Q: The target is an Actinomycetota protein of the polyketide cyclase / dehydrase and lipid transport family, possibly a single domain of it.

Target sequence: MSTIQVADQTFVAAQPVRVGAAVAAPNRWRQWWPDLSLEVREDRAEQGIRWAVSGALTGTMEVWLEPALDGVILHYFLHAEPTGAFDSRKVLELNRIRRVAGKKMSFEIKGELEAGRKPGEPVG

The starting design, a 67-residue minibinder: QDEILEKIEKIIRSVDDERERAILILNVVEQYFFDTGDDNIEDYYDFDSRILEYYSDAIDFLDSKKQ

Modelled complex:
């Protein structure tokens, strides 16, 4: 059981390949996680991506894209330990900060890909 | 805010599949958040707590019922 445990889900009404490409763009990771260094462990394209995490945290991070309805469920997972000393009284706050960071990434992708839809595109 | 709660309650009454219900609830709440410009739903005290509870419950369901 890690000190940081995030599991979150967001619905994105977009094709899995588009969501996967957006999440796997390395130039965006520093914006979402400025204090983390990410090494790709597995790039699954339209199914997601897994990283090894170092920097402020040490552990693993994953996006898994589950096709559903007219889009995907973007599953975000982070299992990590703070690197070095941290105030154990703030564990809940540390987890909230990381969950918020992951949700911000998810919402940025959702807003970007859903706002770009043209009138008349099939989704129902 | 009452329109969003009404949509959620309609989904609960009319959609039999628990997974589909959870996904539809996610979508309804997330569209509402985009309409209001908010992106930190768990941090905003001014949202109706029932909406936030439905959203959190849908997330927890999808995390726990993964086949």
């Amino acid at each position: 059981m890690s000190t940081i445990q995030v599991a979150d889900q967001t619905f994105v009404a977009a094709q899995p390949v588009r969501v996967g490409a957006a999440v796997a763009a390395p130039n965006r990771w520093r914006q979402w996680w400025p204090d983390l260094s990410l090494e790709v462990r597995e790039d699954r394209a339209e199914q997601g991506i897994r990283w090894a995490v170092s920097g402020a945290l040490t552990g693993t991070m994953e996006v898994w894209l589950e096709p559903a309805l007219d889009g995907v469920i973007l599953h975000y997972f982070l299992h990590a330990e703070p690197t070095g000393a941290f105030d154990s009284r703030k564990v809940l706050e540390l987890n909230r900060i990381r969950r918020v960071a992951g949700k911000k990434m998810s919402f940025e992708i959702k807003g970007e890909l859903e706002a770009g839809r043209k009138p008349g595109e099939p989704v129902g | 805010q009452d329109e969003i709660l009404e949509k959620i309650e309609k989904i609960i009454r009319s959609v039999d599949d628990e997974r589909e219900r959870a996904i539809l609830i996610l979508n309804v709440v997330e569209q509402y958040f985009f309409d209001t410009g908010d992106d930190n739903i768990e941090d905003y005290y001014d949202f109706d707590s029932r909406i936030l509870e439905y959203y959190s419950d849908a997330i927890d369901f999808l995390d726990s019922k993964k086949q």

Where is the site?

A: It spans the target's strand residues Q9, T10, F11, E66 and I73, loop residue L69, and a largely basic helical stretch from R96 to E114. The binder meets it with helices 2 and 3. Every structure and outcome here is computed, and none is measured.

Q: Each round mutates the working design, the best binder so far. Would Y45F/S56K be predicted to bind less well than the start?

A: No, better, so it becomes the working design. In helix 3, Y45 has no steady contact, whereas F45 rests against target R99 and V100. Shedding the hydroxyl may suit that greasy patch. Position 56 makes no lasting contact either way, but the mutations' effects can't be separated.

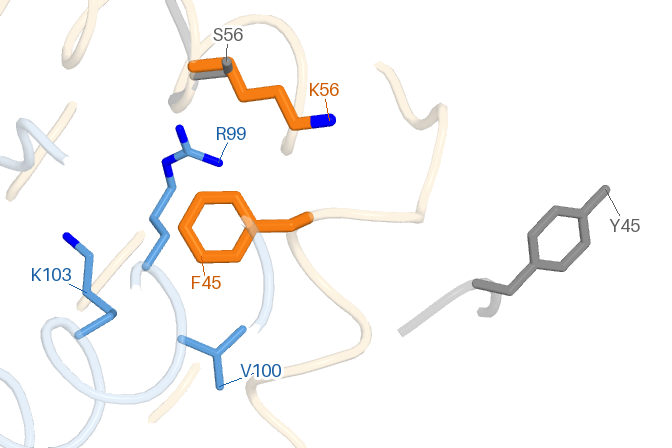
Y45F/S56K near target R99, V100 and K103, with the old binder laid onto the new pose: old side chains gray, new orange, target residues blue. Only one of the repeated predictions is pictured each time, with dashes for its possible hydrogen bonds; only those that persist from model to model count as bonds in the text.

Q: With F34M/D57I, would predicted binding get stronger?

A: Yes, and both carry forward. F34, in helix 2, touches target F107, K110 and G111, while flexible M34 keeps only K110. Position 57 stays off the target, and binder L62 regains target I73. These contacts don't clearly explain the gain.

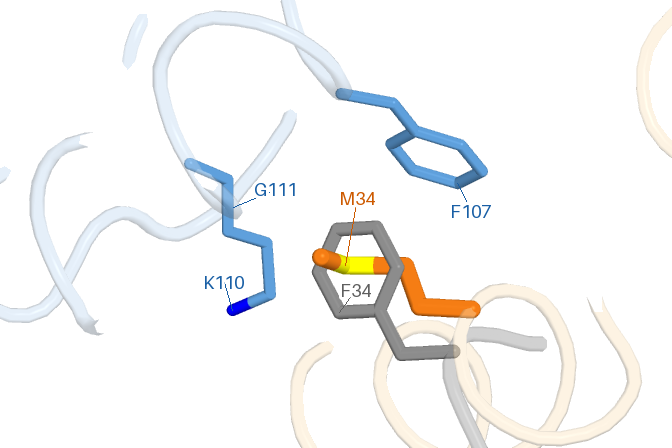
F34M beside target F107, K110 and G111.

Q: Tighter or looser in the model after E30D/Q31H?

A: Much looser. E30, in helix 2, hydrogen-bonds to the backbone of target F11 and forms a salt bridge with K110. The shorter D30 loses both and pairs with K103 instead, suggesting that reach matters. H31 keeps glutamine's hydrogen bond to target E114.

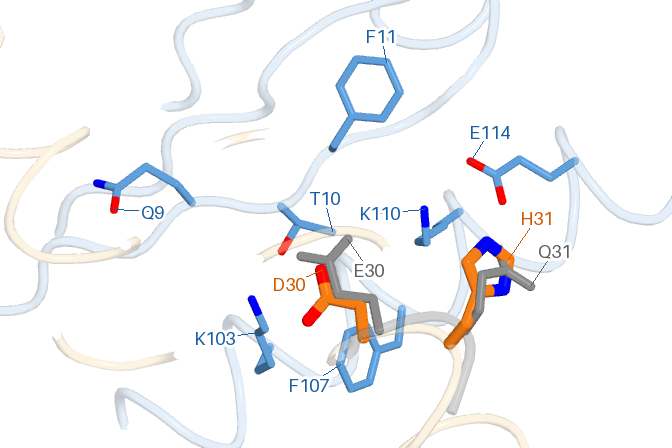
E30D/Q31H among target F11, K103, K110 and E114.

Q: How do the predictions categorise L26V/E30N?

A: Strongly affinity-reducing. Neutral N30 keeps the backbone bond to target F11 but cannot form the K110 salt bridge. L26 lies against target T10 and F11, while the smaller V26 only grazes F11. Either loss could matter.

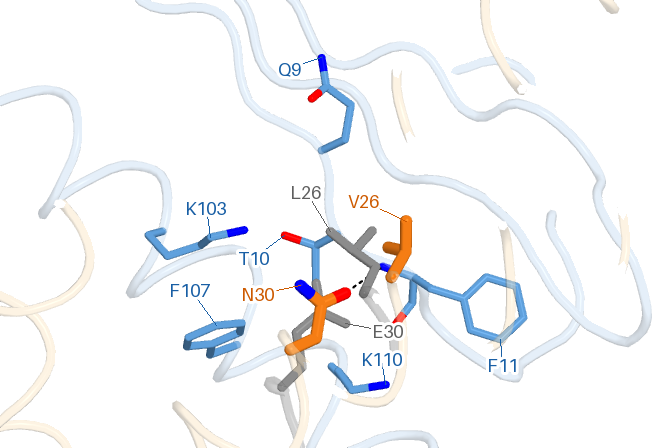
L26V/E30N near target T10, F11 and K110.

Q: Is I23F/E30N a predicted upgrade?

A: No, a downgrade, with a different pose. I23 nestles among target F11, L69 and I73, whereas the bulkier F23 meets Q9 and I73. N30 now hydrogen-bonds to target D8 and the A7 backbone, giving up all of glutamate's partners.

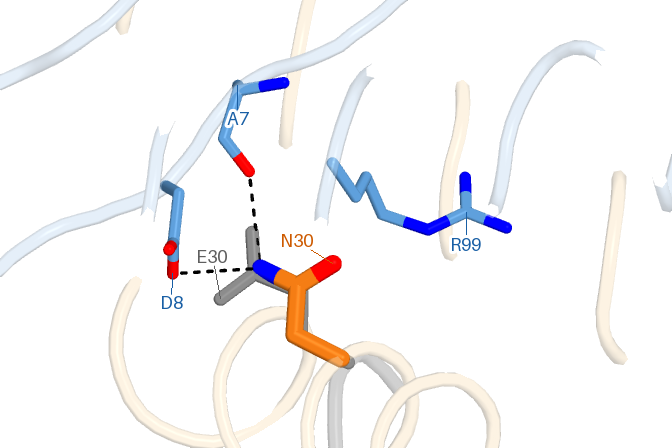
E30N with target A7, D8 and R99, the old binder laid onto the new pose.

Q: Is L62Y/D63L predicted to bind worse than the working design?

A: Yes, far worse. Late in helix 3, Y62 touches target Q9 and I73 just as leucine does, and L63 leans on Q9, which aspartate only brushes. The contacts offer little explanation for so large a drop.

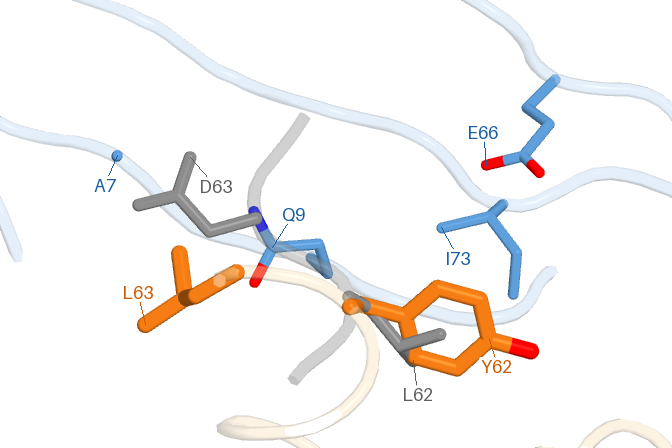
L62Y/D63L near target A7, Q9, E66 and I73.

Q: Would R19E/Q31M be expected to bind less well?

A: Yes, much less well, and no reliable pose emerges, so its contacts are unknown. R19, in helix 2, normally pairs with target E66, which glutamate would probably repel. Methionine is also unsuited to replacing Q31's hydrogen bond to target E114.

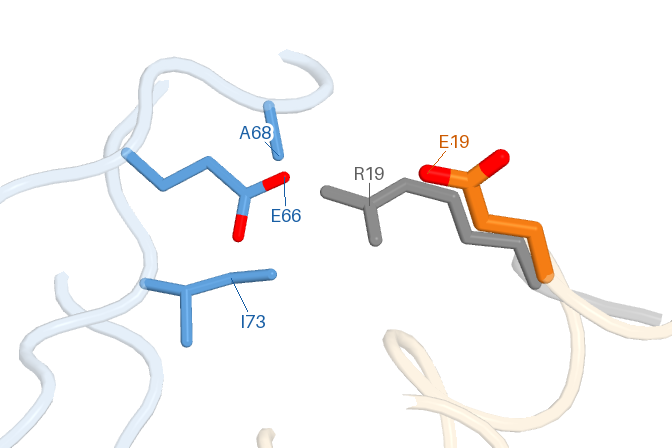
R19E near target E66, A68 and I73, the variant laid onto the earlier design's pose.

Q: Would E30D/L62V strengthen modelled binding?

A: No, it would weaken. D30 again trades target K110 for K103 and loses the F11 backbone bond. V62 retains target Q9 and I73, so position 30 is the likelier cause.

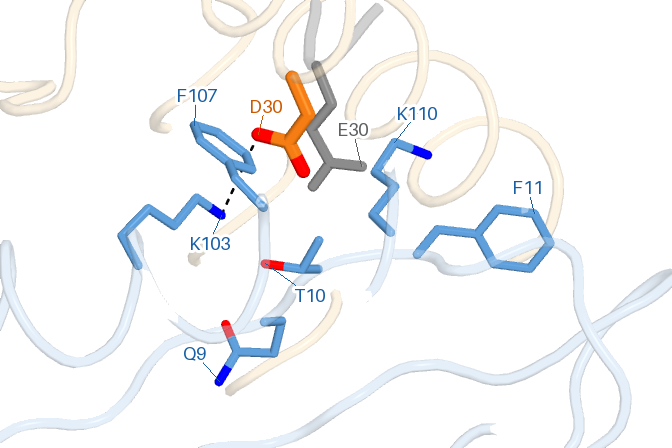
E30D among target T10, F11, K103 and K110.

Q: Is predicted binding tighter or looser after A22R/Q31H?

A: Tighter, and this becomes the working design. H31 preserves the hydrogen bond to target E114 and adds contact with K110, plausibly through its flat ring. Position 22 has no steady partner before or after. Histidine's presence here further implicates E30D in the third round's decline.

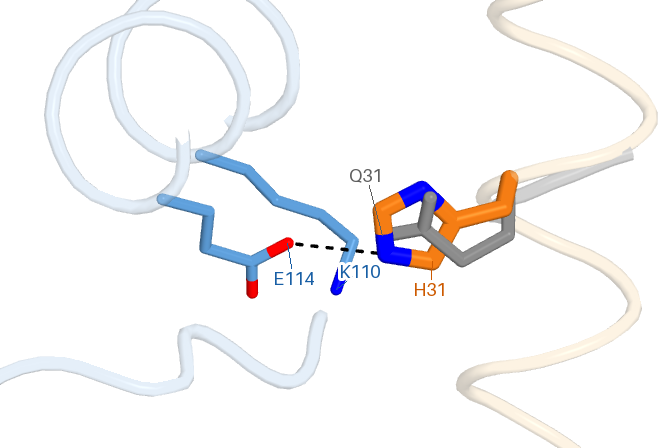
Q31H beside target K110 and E114.

Q: Which predicted category fits E20N/I59V?

A: Affinity-reducing. N20, in helix 2, touches target L69 as glutamate does, though without the charge. Trimming I59 in helix 3 removes its contact with target Q9, and binder D43 and Y55 lose their links to target R96 and K103. No single cause stands out.

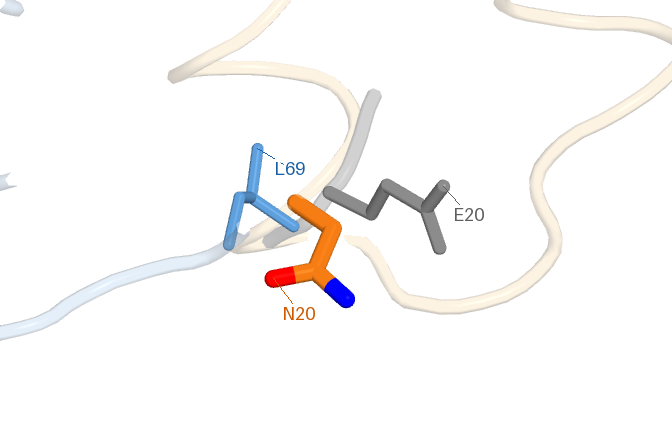
E20N beside target L69.

Q: Does D39E/L62W model as an upgrade?

A: No, a downgrade. Loop position 39 stays clear of the target. L62 touches target I73, but W62 finds no stable partner, perhaps because its large ring fits poorly there.

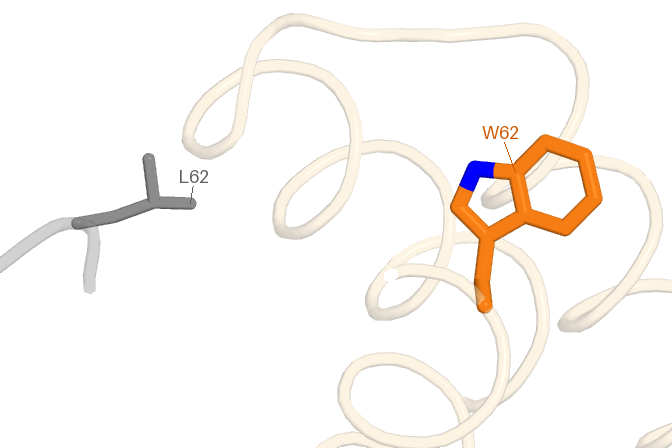
L62W, with the old binder laid onto the new pose and no target residue close enough to draw.

Q: Is E30D/L62Y worse in the predictions?

A: Yes, far worse. D30 once more pairs with target K103 and loses its hold on T10, F11 and K110. Y62 also gives up leucine's contact with target I73, so both helices lose something.

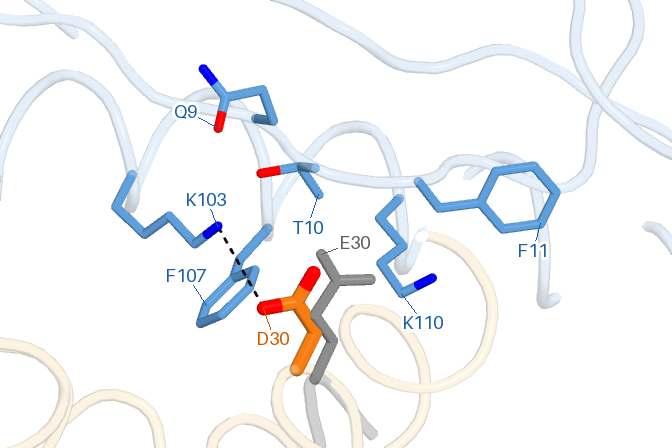
E30D near target T10, F11, K103 and K110.

Q: Would N27D/E42D be predicted to bind less well?

A: Yes, by a wide margin. N27, in helix 2, touches target F11 and hydrogen-bonds to K110. D27 forms salt bridges with target K110 and R117 but sits near the negative E114, which may outweigh them. In helix 3, D42 pairs with target R96, which E42 hardly reaches.

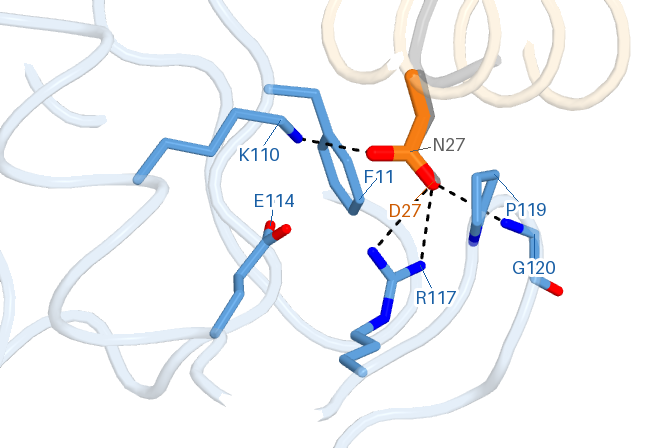
N27D among target F11, K110, E114 and R117.

Q: With R19V/Y55H, would computed binding get stronger?

A: No, it would weaken greatly. V19 cannot make arginine's salt bridge with target E66. In helix 3, Y55 hydrogen-bonds to target K103, which the shorter H55 merely skims. Both losses may contribute.

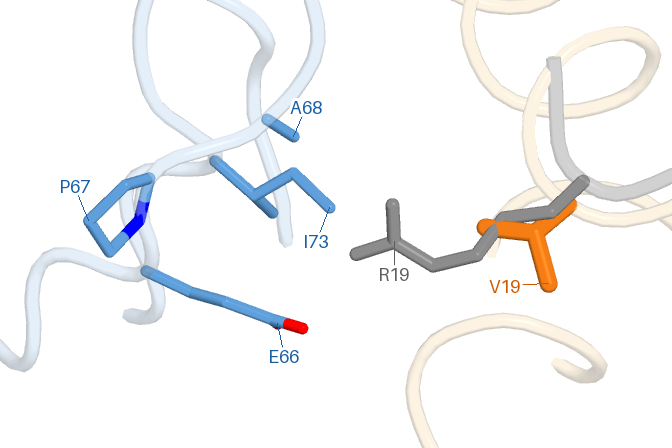
R19V near target E66, P67, A68 and I73.

Q: Tighter or looser in the model with E30I/D63S?

A: Far looser. I30 still lies against target T10, F107 and K110, but has neither the salt bridge nor the F11 backbone bond. S63, like aspartate, only brushes target Q9. Nonpolar contact alone seems insufficient at position 30.

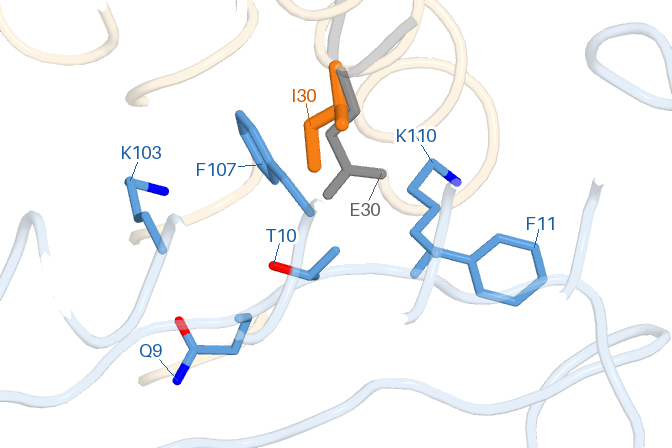
E30I among target T10, F11, F107 and K110.

Q: How is R19S/L24Y categorised by the predictions?

A: Strongly affinity-reducing. Y24, in helix 2, keeps leucine's contact with target L69 and adds P122. S19 loses the salt bridge to target E66, as valine does, making it the more probable cause.

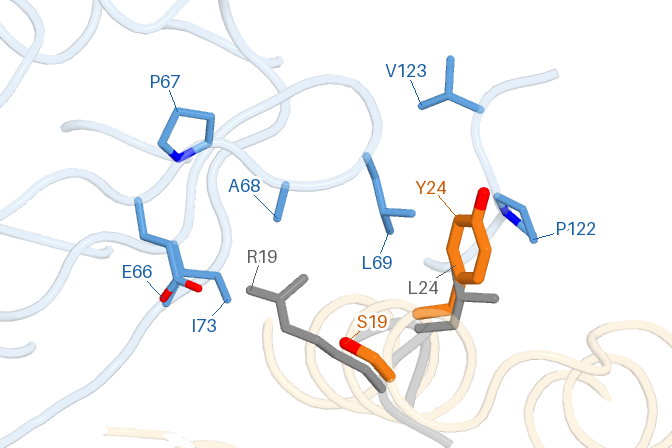
R19S/L24Y near target E66, L69 and P122.

Q: Is E42D/D48L expected to be an upgrade?

A: Yes, and both are kept. D42 forms a salt bridge with target R96, taking over from binder D43, while position 48 has no steady contact. Binder I41, Y44 and F45 gain contacts with target V100, F107 and K103 respectively, though Y55 loses its hydrogen bond. Helix 3 may be seated better, but neither mutation can claim sole credit.

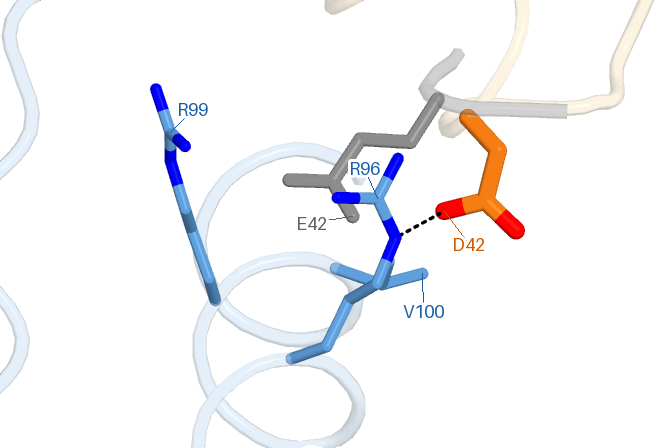
E42D near target R96, R99 and V100.

Q: Is E20D/N27D predicted to be worse than the working design?

A: Yes, it is worse. D20 still touches target L69. D27 again gains salt bridges with target K110 and R117 while crowding the like-charged E114. Both declining N27D variants share this arrangement, which suggests a neutral amide fits better.

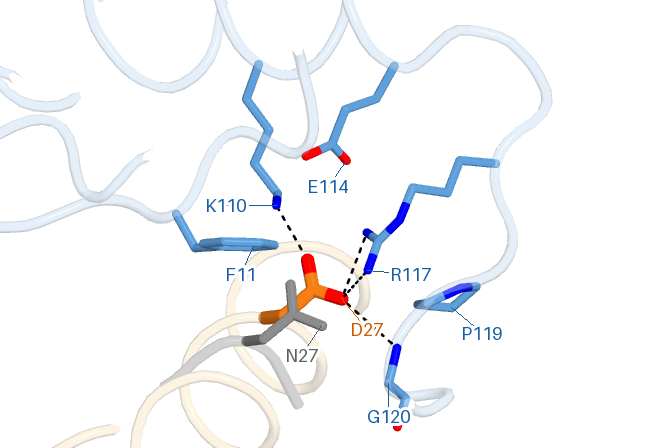
N27D beside target K110, E114, R117 and G120.

Q: Which design is best overall?

A: The one carrying A22R/Q31H/F34M/E42D/Y45F/D48L/S56K/D57I. It is predicted to bind far better than the start, with a confidently modelled interface.

Final sequence: QDEILEKIEKIIRSVDDERERRILILNVVEHYFMDTGDDNIDDYFDFLSRILEYYKIAIDFLDSKKQ

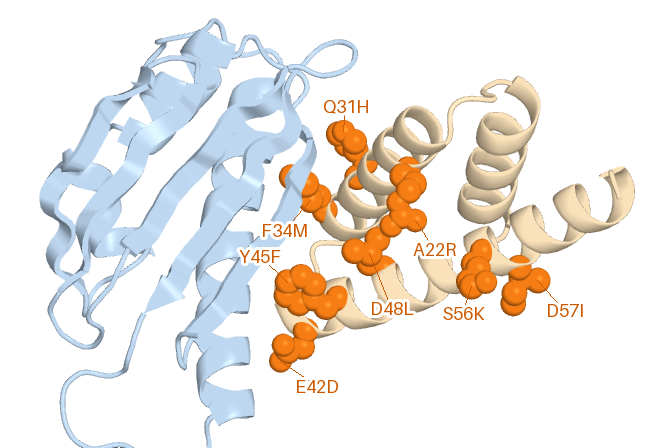
The final complex, with the target pale blue, the binder pale orange, and side chains that differ from the start as orange spheres.

Q: What does this target want from a binder?

A: The predictions favor glutamate at binder position 30, long enough and charged to engage both the target's F11 backbone and K110. They also favor arginine at 19 opposite target E66, neutral asparagine at 27, histidine at 31 beside target E114, and aspartate at 42 facing target R96.

Around these, nonpolar and aromatic side chains carry the interface. Binder I23, L24 and L26 cover the target's T10, F11, L69 and I73, while binder F33, M34, I41, Y44 and F45 cover its helical face from R99 to K110.

The predictions disfavor shortening or neutralising E30, removing R19's positive charge, placing an acid at 27, and replacing L62, especially with a large ring. Because mutations come in pairs, each single-position preference remains an inference.